User: A leucine on one of the target's helices sits among aromatic and aliphatic side chains of an antibody Fv. The target is a DnaB-like helicase N-terminal domain-containing protein from Enterobacteriaceae.

Target sequence: MRQDIEASVIGGLLIGGLTPTASDVLATLEPEAFSIPLYRKAFEVIRKQARNRNLIDALMVAEACGEEHFTSILMTSKNCPSAANLKGYAGMVADNYHRRLVLEISKRAARTVLTGMCYSVGSATRQGSSS

Starting Fv: VH: DVQLQESGPSLVKPSQTLSLTCSVTGDSITSDHWSWIRKFPGNRLEYMGFVILGGSVRYNPSLKSRISITRDTSKNQYYLDLNSVTTEDTATYYCANFLNIYWGQGTLVTVSA VL: DIVLTQSPATLSVTPGNSVSLSCRASQSVRKHLHWYQQKSHESPRLLIKYAKTLESGIPSRFSGSGSGTDFTLSINSVETEDFGMYFCQQMFGSRLTFGGGTKLEIK

Predicted starting complex, target first:
């Protein structure tokens, strides 16, 4: 599930801390790559704290994400078994984001084509269809 | 199987420090968040605080600065210290993981002169 | 603090009948509400997590419902082993709290 890979990126950052791999992930992923608002908020908070405090601390991240997200963030860290696959999961999140962007562009193009088709459809079929 | 076992004194005098140990087997204490919970006479439960897998702690503000939760990862144990106890601290004390799926059996601590 | 109010405080029931136990939160906890059973001289036992999810090994006569502020634990056809205390707990806010409990006793 896409939710599972997004959770694994966040969990991996929280349990692994600010490693060179974590720094690369924070620098290359955009918060918009996260489709789930909880994980998008967590990524923003993690990136800000990594920049400002040169560390990633799960309790401080959970507090900074707000009261309503506190226990969810702690459970995200607990449910992540390892930070070892952080780079792989981050790649999957980026790939899914890229697919969403391509789909959005395609939907706009299709909507434009359908609007044009509506203007060109002039039904003049009064032919005797039996009925 | 994850198992938790509380140990420590069953009787503590007022003004002393209540100290308890939770021994965890079947999992590393660095792989979960761990908590202390107590049940008062009259069946009221109170969440006292917890230590997260990275070692940071969060305490119930109602215990003010009386509470300390620490751990020893080499012994796979975590600890509760409650300072300056009164008879109102008489309760059954439980250790449990954060989601409270695994509980210790509980230990009754009585605070009296 | 998020206050959880359980009602009734005591519920007397004849085995075989069904009951519902209420837990109301002072503010929304969304679905982060858990139910525990505690029998005499035992540790609490998780029954329902996240308002509605039955914990592994718990009989299917237990069910949970609700979200936000109003939650219900239902026991269909109470058995003699079900008597004891029932607590709700919220894990939404940073100060984790329990309800005051409902005692389920034989009528």
């Amino acid at each position: 599930m896409r939710q599972d890979i997004e959770a694994s990126v966040i969990g991996g950052l929280l349990i692994g801390g600010l490693t060179p791999t974590a720094s690369d992930v924070l620098a290359t992923l955009e918060p918009e790559a996260f489709s789930i608002p909880l994980y998008r908020k967590a990524f923003e908070v993690i990136r800000k704290q990594a920049r400002n405090r040169n560390l990633i601390d799960a309790l401080m991240v959970a507090e900074a994400c707000g009261e309503e997200h506190f226990t969810s963030i702690l459970m995200t860290s607990k449910n992540c078994p390892s930070a070892a696959n952080l780079k792989g999961y981050a790649g999957m999140v980026a790939d899914n984001y890229h697919r969403r962007l391509v789909l959005e562009i395609s939907k706009r193009a299709a909507r434009t084509v359908l609007t044009g088709m509506c203007y060109s459809v002039g039904s003049a079929t009064r032919q005797g269809s039996s009925s | 199987d994850v198992q938790l076992q509380e140990s420590g004194p069953s009787l503590v005098k007022p003004s002393q420090t209540l100290s308890l140990t939770c021994s965890v087997t079947g999992d590393s204490i660095t792989s979960d968040h761990w908590s202390w919970i107590r049940k008062f006479p009259g069946n009221r439960l109170e969440y006292m605080g917890f230590v997260i897998l990275g070692g940071s702690v969060r305490y119930n503000p109602s215990l003010k600065s009386r509470i300390s939760i620490t751990r020893d990862t080499s012994k796979n144990q975590y600890y509760l210290d409650l300072n300056s106890v009164t008879t109102e601290d008489t309760a059954t004390y439980y250790c449990a993981n954060f989601l409270n799926i695994y509980w210790g059996q509980g230990t009754l601590v009585t605070v009296s002169a | 603090d998020i206050v959880l109010t359980q009602s009734p405080a005591t519920l007397s029931v004849t085995p075989g009948n069904s009951v519902s136990l209420s837990c109301r939160a002072s503010q929304s906890v969304r679905k982060h509400l858990h139910w525990y059973q505690q029998k005499s001289h035992e540790s609490p036992r998780l029954l329902i997590k996240y308002a509605k999810t039955l914990e592994s090994g718990i009989p299917s006569r237990f069910s949970g419902s609700g979200s936000g502020t109003d939650f219900t634990l239902s026991i269909n056809s109470v058995e003699t082993e079900d008597f004891g205390m029932y607590f709700c707990q919220q894990m939404f806010g940073s100060r984790l709290t329990f309800g005051g409990g409902t005692k389920l006793e034989i009528k």

What surrounds that leucine?

Expert: It is the target's L74, in a largely nonpolar patch with A58, L59, F70 and M75. Acidic D57, E63, E67 and E68 lie nearby, as does basic K78. Numbering is sequential along each chain, rather than following an antibody scheme. All structures and outcomes here are computed from predicted interfaces, and none is measured.

User: Heavy-chain S31 grazes the target's K78, and heavy-chain I52 rests against its A58, L59 and L74. Suppose heavy-chain S31Y+I52P were introduced. What would happen to binding?

Expert: It is predicted to weaken sharply, with no reliable bound structure. Proline may distort the CDR-H2 loop, but the tyrosine could also be responsible.

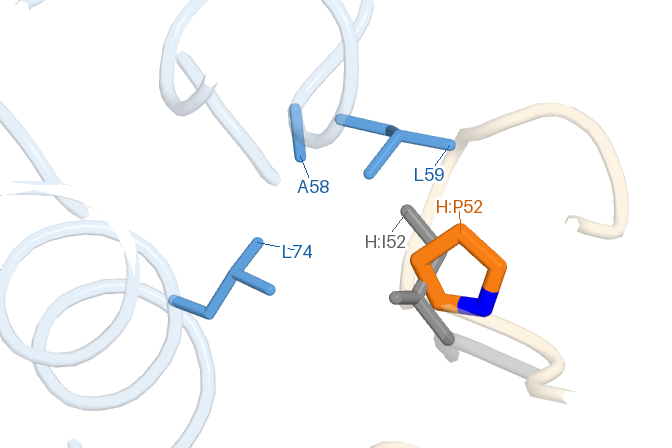
Heavy-chain I52P beside target A58, L59 and L74, with the old side chain gray, the new one orange and target residues blue. The close-ups each come from a single predicted structure, whose polar contacts are dashed; the text follows the consensus of the predictions, so the two can differ.

User: Heavy-chain F98 lies against the target's T71 and L74. How does binding shift, if at all, with heavy-chain S31N+F98P?

Expert: The prediction shifts far downward, and no dependable complex emerges. Losing the ring and constraining CDR-H3 could both hurt, though S31N's share is unknown.

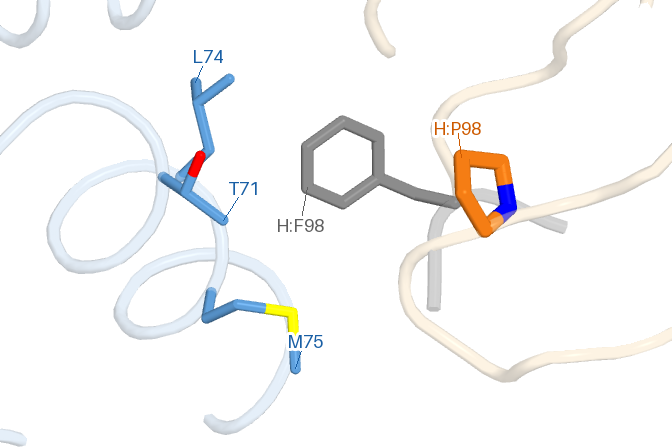
Heavy-chain F98P near target T71, L74 and M75.

User: Heavy-chain F50 covers the target's F70 and L74, while light-chain R95 has no lasting target contact. How's binding affected by heavy-chain F50G + light-chain R95Y?

Expert: Very negatively, in the model, which cannot place the antibody with confidence. Glycine plausibly leaves a cavity over the nonpolar patch, although neither substitution is tested alone.

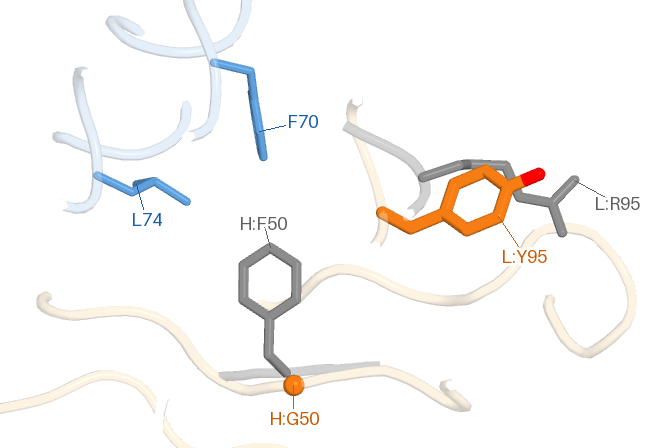
Heavy-chain F50G + light-chain R95Y, laid onto the earlier pose, with target F70 and L74.

User: Heavy-chain S56 hydrogen-bonds to the target's D57 and touches L59, beside heavy-chain I52. If the working design acquires heavy-chain I52L+S56A, which direction would binding move?

Expert: Predicted binding stays about flat, so the starting sequence remains the working design. The leucine keeps target L59 and L74 but loses A58, and the alanine gives up the hydrogen bond. Heavy-chain D32 gains a salt bridge to target K78, which may offset the losses.

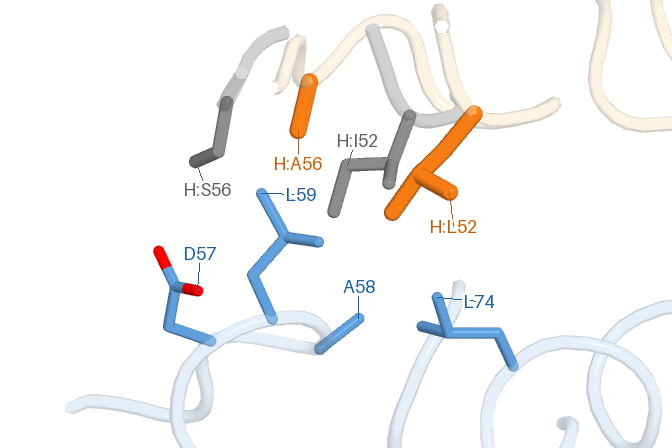
Heavy-chain I52L+S56A with target D57, A58, L59 and L74.

User: Light-chain M91 hydrogen-bonds through its backbone to the target's T71. Is light-chain M91S an upgrade?

Expert: Yes, it's a predicted upgrade and becomes the working design. The backbone bond persists, while target K78 gains a salt bridge from heavy-chain D32, packing from heavy-chain L53 and a backbone hydrogen bond from heavy-chain F98. Since the gains lie elsewhere, removing methionine's bulk may let the loops settle more closely.

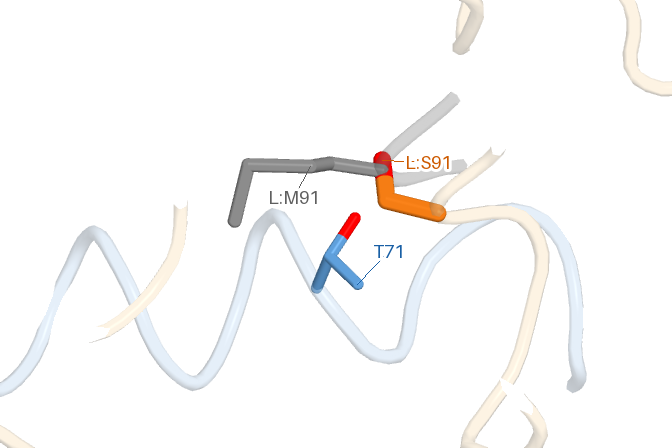
Light-chain M91S beside target T71.

User: Light-chain R30 leans on the target's E68. Suppose heavy-chain S31R+F50W + light-chain R30L were introduced, also replacing the serine near target K78 and the ring over F70 and L74. What would happen?

Expert: Modelled binding would fall steeply, leaving no trustworthy arrangement. Tryptophan may be too large, and the new arginine may repel target K78, but the causes cannot be separated.

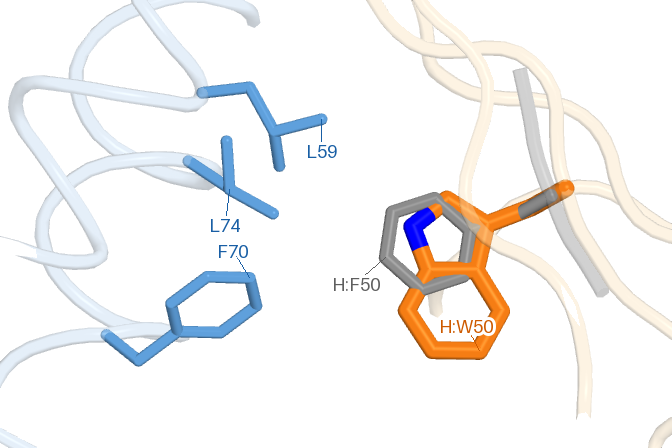
Heavy-chain F50W, laid onto the earlier pose, with target L59, F70 and L74.

User: Heavy-chain D32 pairs with the target's K78, and light-chain F92 lies along its E67 and E68. How does binding shift with heavy-chain D32G+F50L + light-chain F92L?

Expert: It shifts far downward in the prediction. Light-chain L92 keeps both glutamate contacts, but the glycine loses the salt bridge, and heavy-chain L50 only brushes target L74. Other contacts to target K78 vanish too, so the heavy-chain substitutions look the likelier cause.

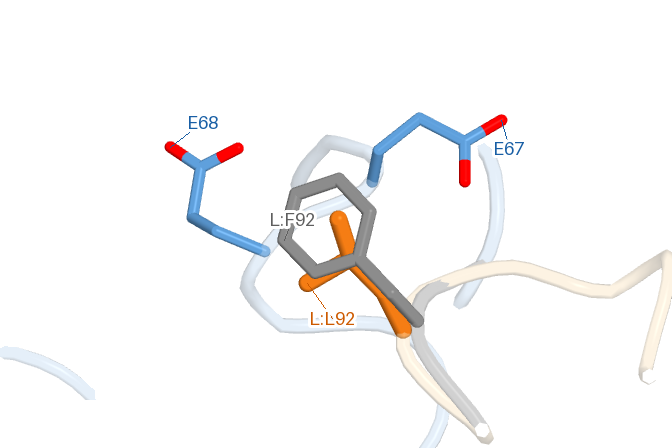
Light-chain F92L against target E67 and E68.

User: Light-chain S91 has its backbone bond to the target's T71, and light-chain S94 touches F70. How's binding affected by light-chain S91T+S94A?

Expert: Negatively, the model says. Both contacts survive, and the threonine adds packing on target T71, yet heavy-chain F98 loses its backbone bond to target K78. Added bulk at light-chain 91 might undo the earlier settling, though S94A could contribute.

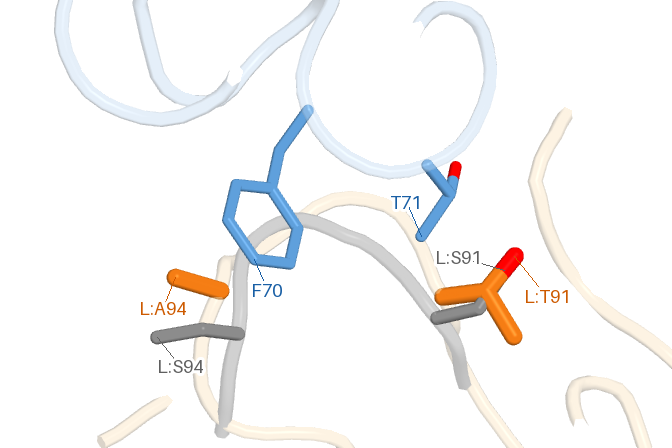
Light-chain S91T+S94A with target F70 and T71.

User: Heavy-chain R58 forms a salt bridge with the target's E63, and light-chain H32 hydrogen-bonds to the backbone of its E68. With heavy-chain R58K + light-chain H32F, which direction would binding move?

Expert: Upward, by prediction, and both substitutions join the working design. Lysine preserves the salt bridge, phenylalanine packs against target E68 and T71, and heavy-chain L99 also reaches T71. Better burial of that threonine may outweigh the lost hydrogen bond, but the credit belongs to the pair.

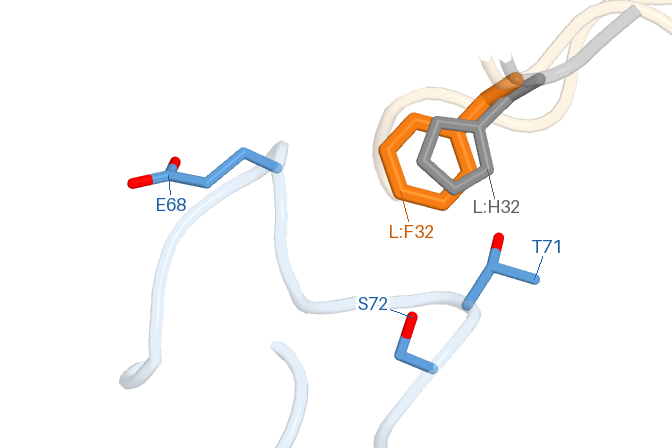
Light-chain H32F near target E68, T71 and S72.

User: Light-chain R30 now only skims the target's E68, while light-chain S91 both bonds to and packs on T71. Is light-chain R30Y+S91A an upgrade?

Expert: No, it's a large predicted downgrade. The antibody shifts, with the tyrosine on target I36 and P37 and the alanine's backbone bonded to target S72. Heavy-chain H33 loses its hydrogen bonds to target L74 and S77. The new contacts apparently compensate poorly, and either substitution might drive the move.

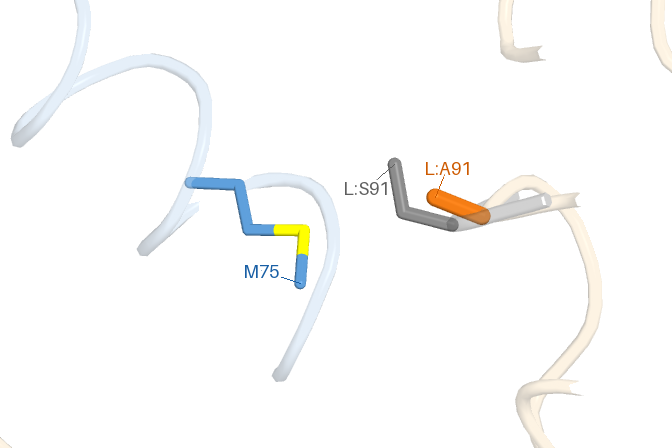
Light-chain S91A near target M75, with the old binder laid onto the new pose.

User: Heavy-chain H33 hydrogen-bonds to the target's S77 and L74 backbone, and heavy-chain I52 touches A58 and L59. Light-chain G93 bonds backbone to backbone with target E67. Suppose heavy-chain H33V+I52Y + light-chain G93N were introduced?

Expert: Binding is expected to weaken greatly. The valine makes no stable contact, and the asparagine touches target E67 without the backbone bond. The tyrosine picks up a hydrogen bond to target S77, but heavy-chain F50 comes away from F70 and L74. The center of the interface seems to loosen.

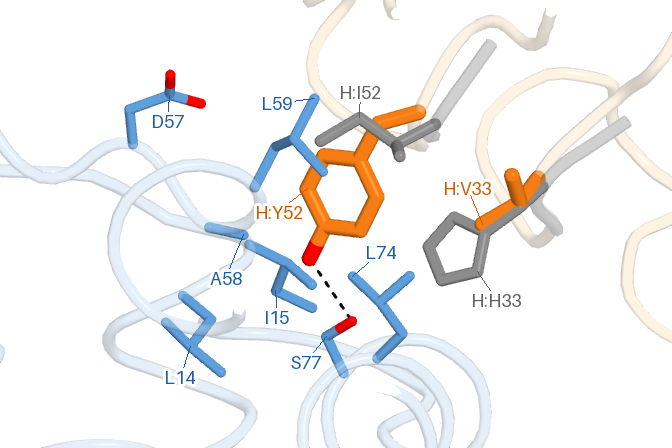
Heavy-chain I52Y+H33V among target residues including A58, L59, L74 and S77.

User: Heavy-chain L53 touches the target's I15, S77 and K78, heavy-chain L99 touches T71 and M75, and light-chain L96 makes no consistent contact. How does binding shift with heavy-chain L53R+L99M + light-chain L96W?

Expert: Predicted binding shifts upward, and all these substitutions enter the working design. The arginine keeps target I15 and hydrogen-bonds to the backbone of S77, K78 and C80. Arginine suits the exposed carbonyls typical of a helix end. The methionine retains target M75, and the tryptophan takes up packing on T71. Any of these could contribute.

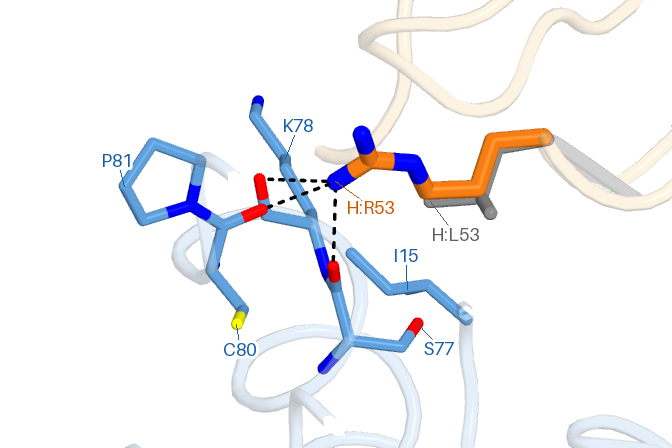
Heavy-chain L53R with target I15, S77, K78, C80 and P81.

User: Heavy-chain S56 still bonds to the target's D57, heavy-chain N97 grazes K78, and light-chain R30 touches E68. How's binding affected by heavy-chain S56V+N97Y + light-chain R30A?

Expert: Very negatively, by prediction, with no credible bound structure. Alanine at heavy-chain 56 appears in a design that holds level, so losing the hydroxyl seems an insufficient explanation. Crowding or loss of the arginine may matter more.

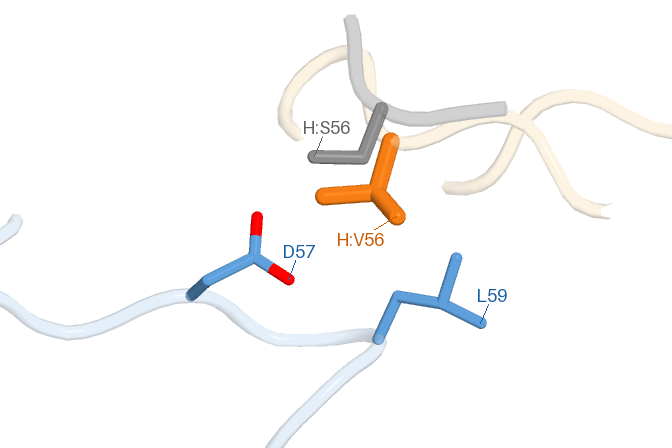
Heavy-chain S56V, laid onto the earlier pose, with target D57 and L59.

User: Heavy-chain D32 both packs and pairs with the target's K78. If the working design acquires heavy-chain D32Y alone, which direction would binding move?

Expert: Downward, the model suggests. Tyrosine still lies against the lysine but cannot form the salt bridge, and heavy-chain F98 stops packing there too. This isolated substitution points to the value of a negative charge facing target K78.

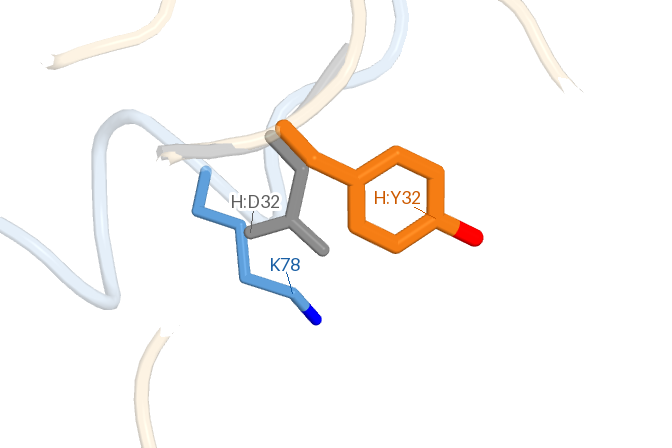
Heavy-chain D32Y beside target K78.

User: Besides its hydrogen bonds, heavy-chain H33 packs on the target's L74 and K78. Light-chain Y50 just reaches target T71 and M75. Is heavy-chain H33W + light-chain Y50Q an upgrade?

Expert: No, it's a predicted downgrade. Tryptophan touches target L74, S77 and K78 without histidine's hydrogen bonds, and the glutamine loses contact. CDR-L3 gains hydrogen bonds, but heavy-chain F50 and I52 lose some packing. As with valine, histidine's compact polar ring seems hard to replace, though neither replacement is tested alone.

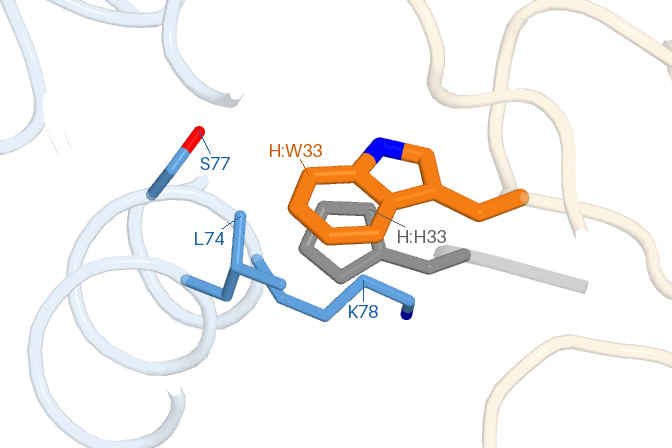
Heavy-chain H33W against target L74, S77 and K78.

User: Heavy-chain R53 holds the target's backbone at the helix end, and light-chain S94 touches its F70. Suppose heavy-chain R53G + light-chain S94R were introduced. What would happen?

Expert: Binding is predicted to weaken. The light-chain arginine keeps target F70 and adds a salt bridge and a hydrogen bond to E63, but the glycine loses everything heavy-chain R53 holds. That loss probably outweighs the gain.

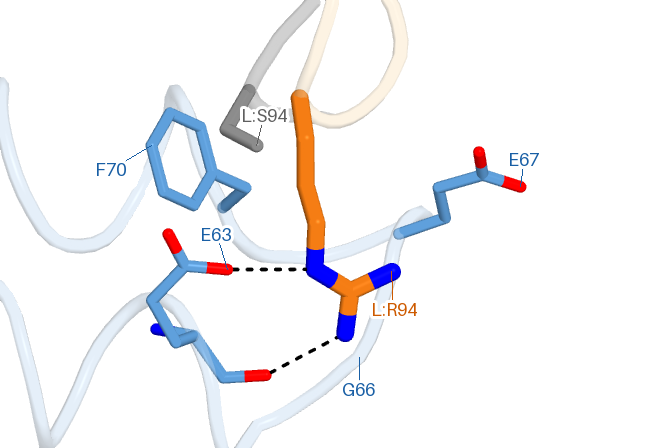
Light-chain S94R near target E63, G66, E67 and F70.

User: Light-chain G93 has its backbone bond to the target's E67, next to light-chain S94 on F70. How does binding shift with light-chain G93A+S94D?

Expert: Computed binding shifts downward. The alanine loses that bond, the aspartate sits close to the like-charged target E63, and light-chain F32 leaves E68 and T71. Repulsion and the loss of glycine's backbone freedom are both plausible causes.

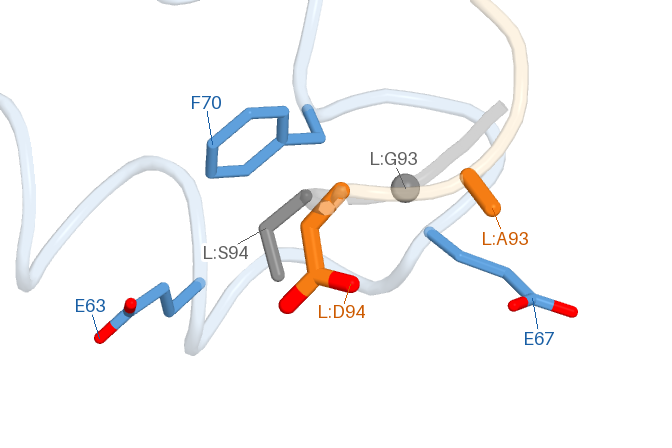
Light-chain G93A+S94D with target E63, E67 and F70.

User: Which design comes out best overall?

Expert: The one carrying heavy-chain L53R+R58K+L99M and light-chain H32F+M91S+L96W. It is predicted to bind far better than the start, with a confidently modelled interface.

Final Fv: VH: DVQLQESGPSLVKPSQTLSLTCSVTGDSITSDHWSWIRKFPGNRLEYMGFVIRGGSVKYNPSLKSRISITRDTSKNQYYLDLNSVTTEDTATYYCANFMNIYWGQGTLVTVSA VL: DIVLTQSPATLSVTPGNSVSLSCRASQSVRKFLHWYQQKSHESPRLLIKYAKTLESGIPSRFSGSGSGTDFTLSINSVETEDFGMYFCQQSFGSRWTFGGGTKLEIK

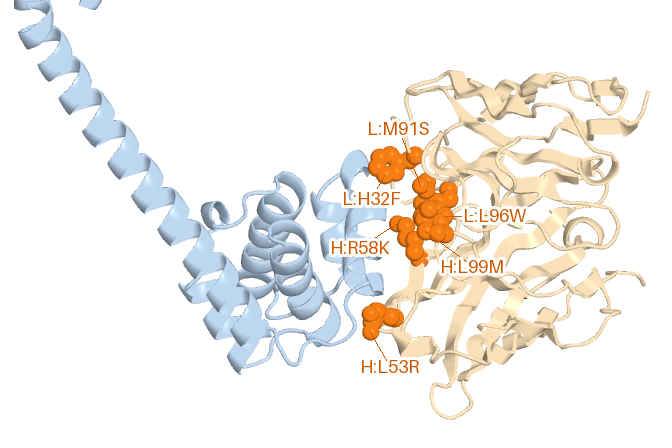
The final complex, with the target pale blue, the binder pale orange and side chains that differ from the start as orange spheres.

User: What does this target want from a binder?

Expert: The predictions favor nonpolar cover over the target's L59, F70, L74 and M75, supplied by heavy-chain F50, I52, F98 and M99, with leucine apparently tolerated at 52. Around target T71 they favor aromatic light-chain F32 and W96, with a small serine at light-chain 91.

Among polar contacts, they favor heavy-chain H33 bonding to target L74 and S77, and heavy-chain R53 reaching the backbone at the helix end. Heavy-chain D32 supplies a negative charge for target K78, heavy-chain K58 a positive one for target E63, and light-chain G93 a backbone partner for target E67.

They disfavor removing those polar partners, resizing heavy-chain F50, placing proline at heavy-chain 52 or 98, and putting an acid near target E63. Only light-chain M91S and heavy-chain D32Y are tested singly, so the other preferences are inferred from combined substitutions.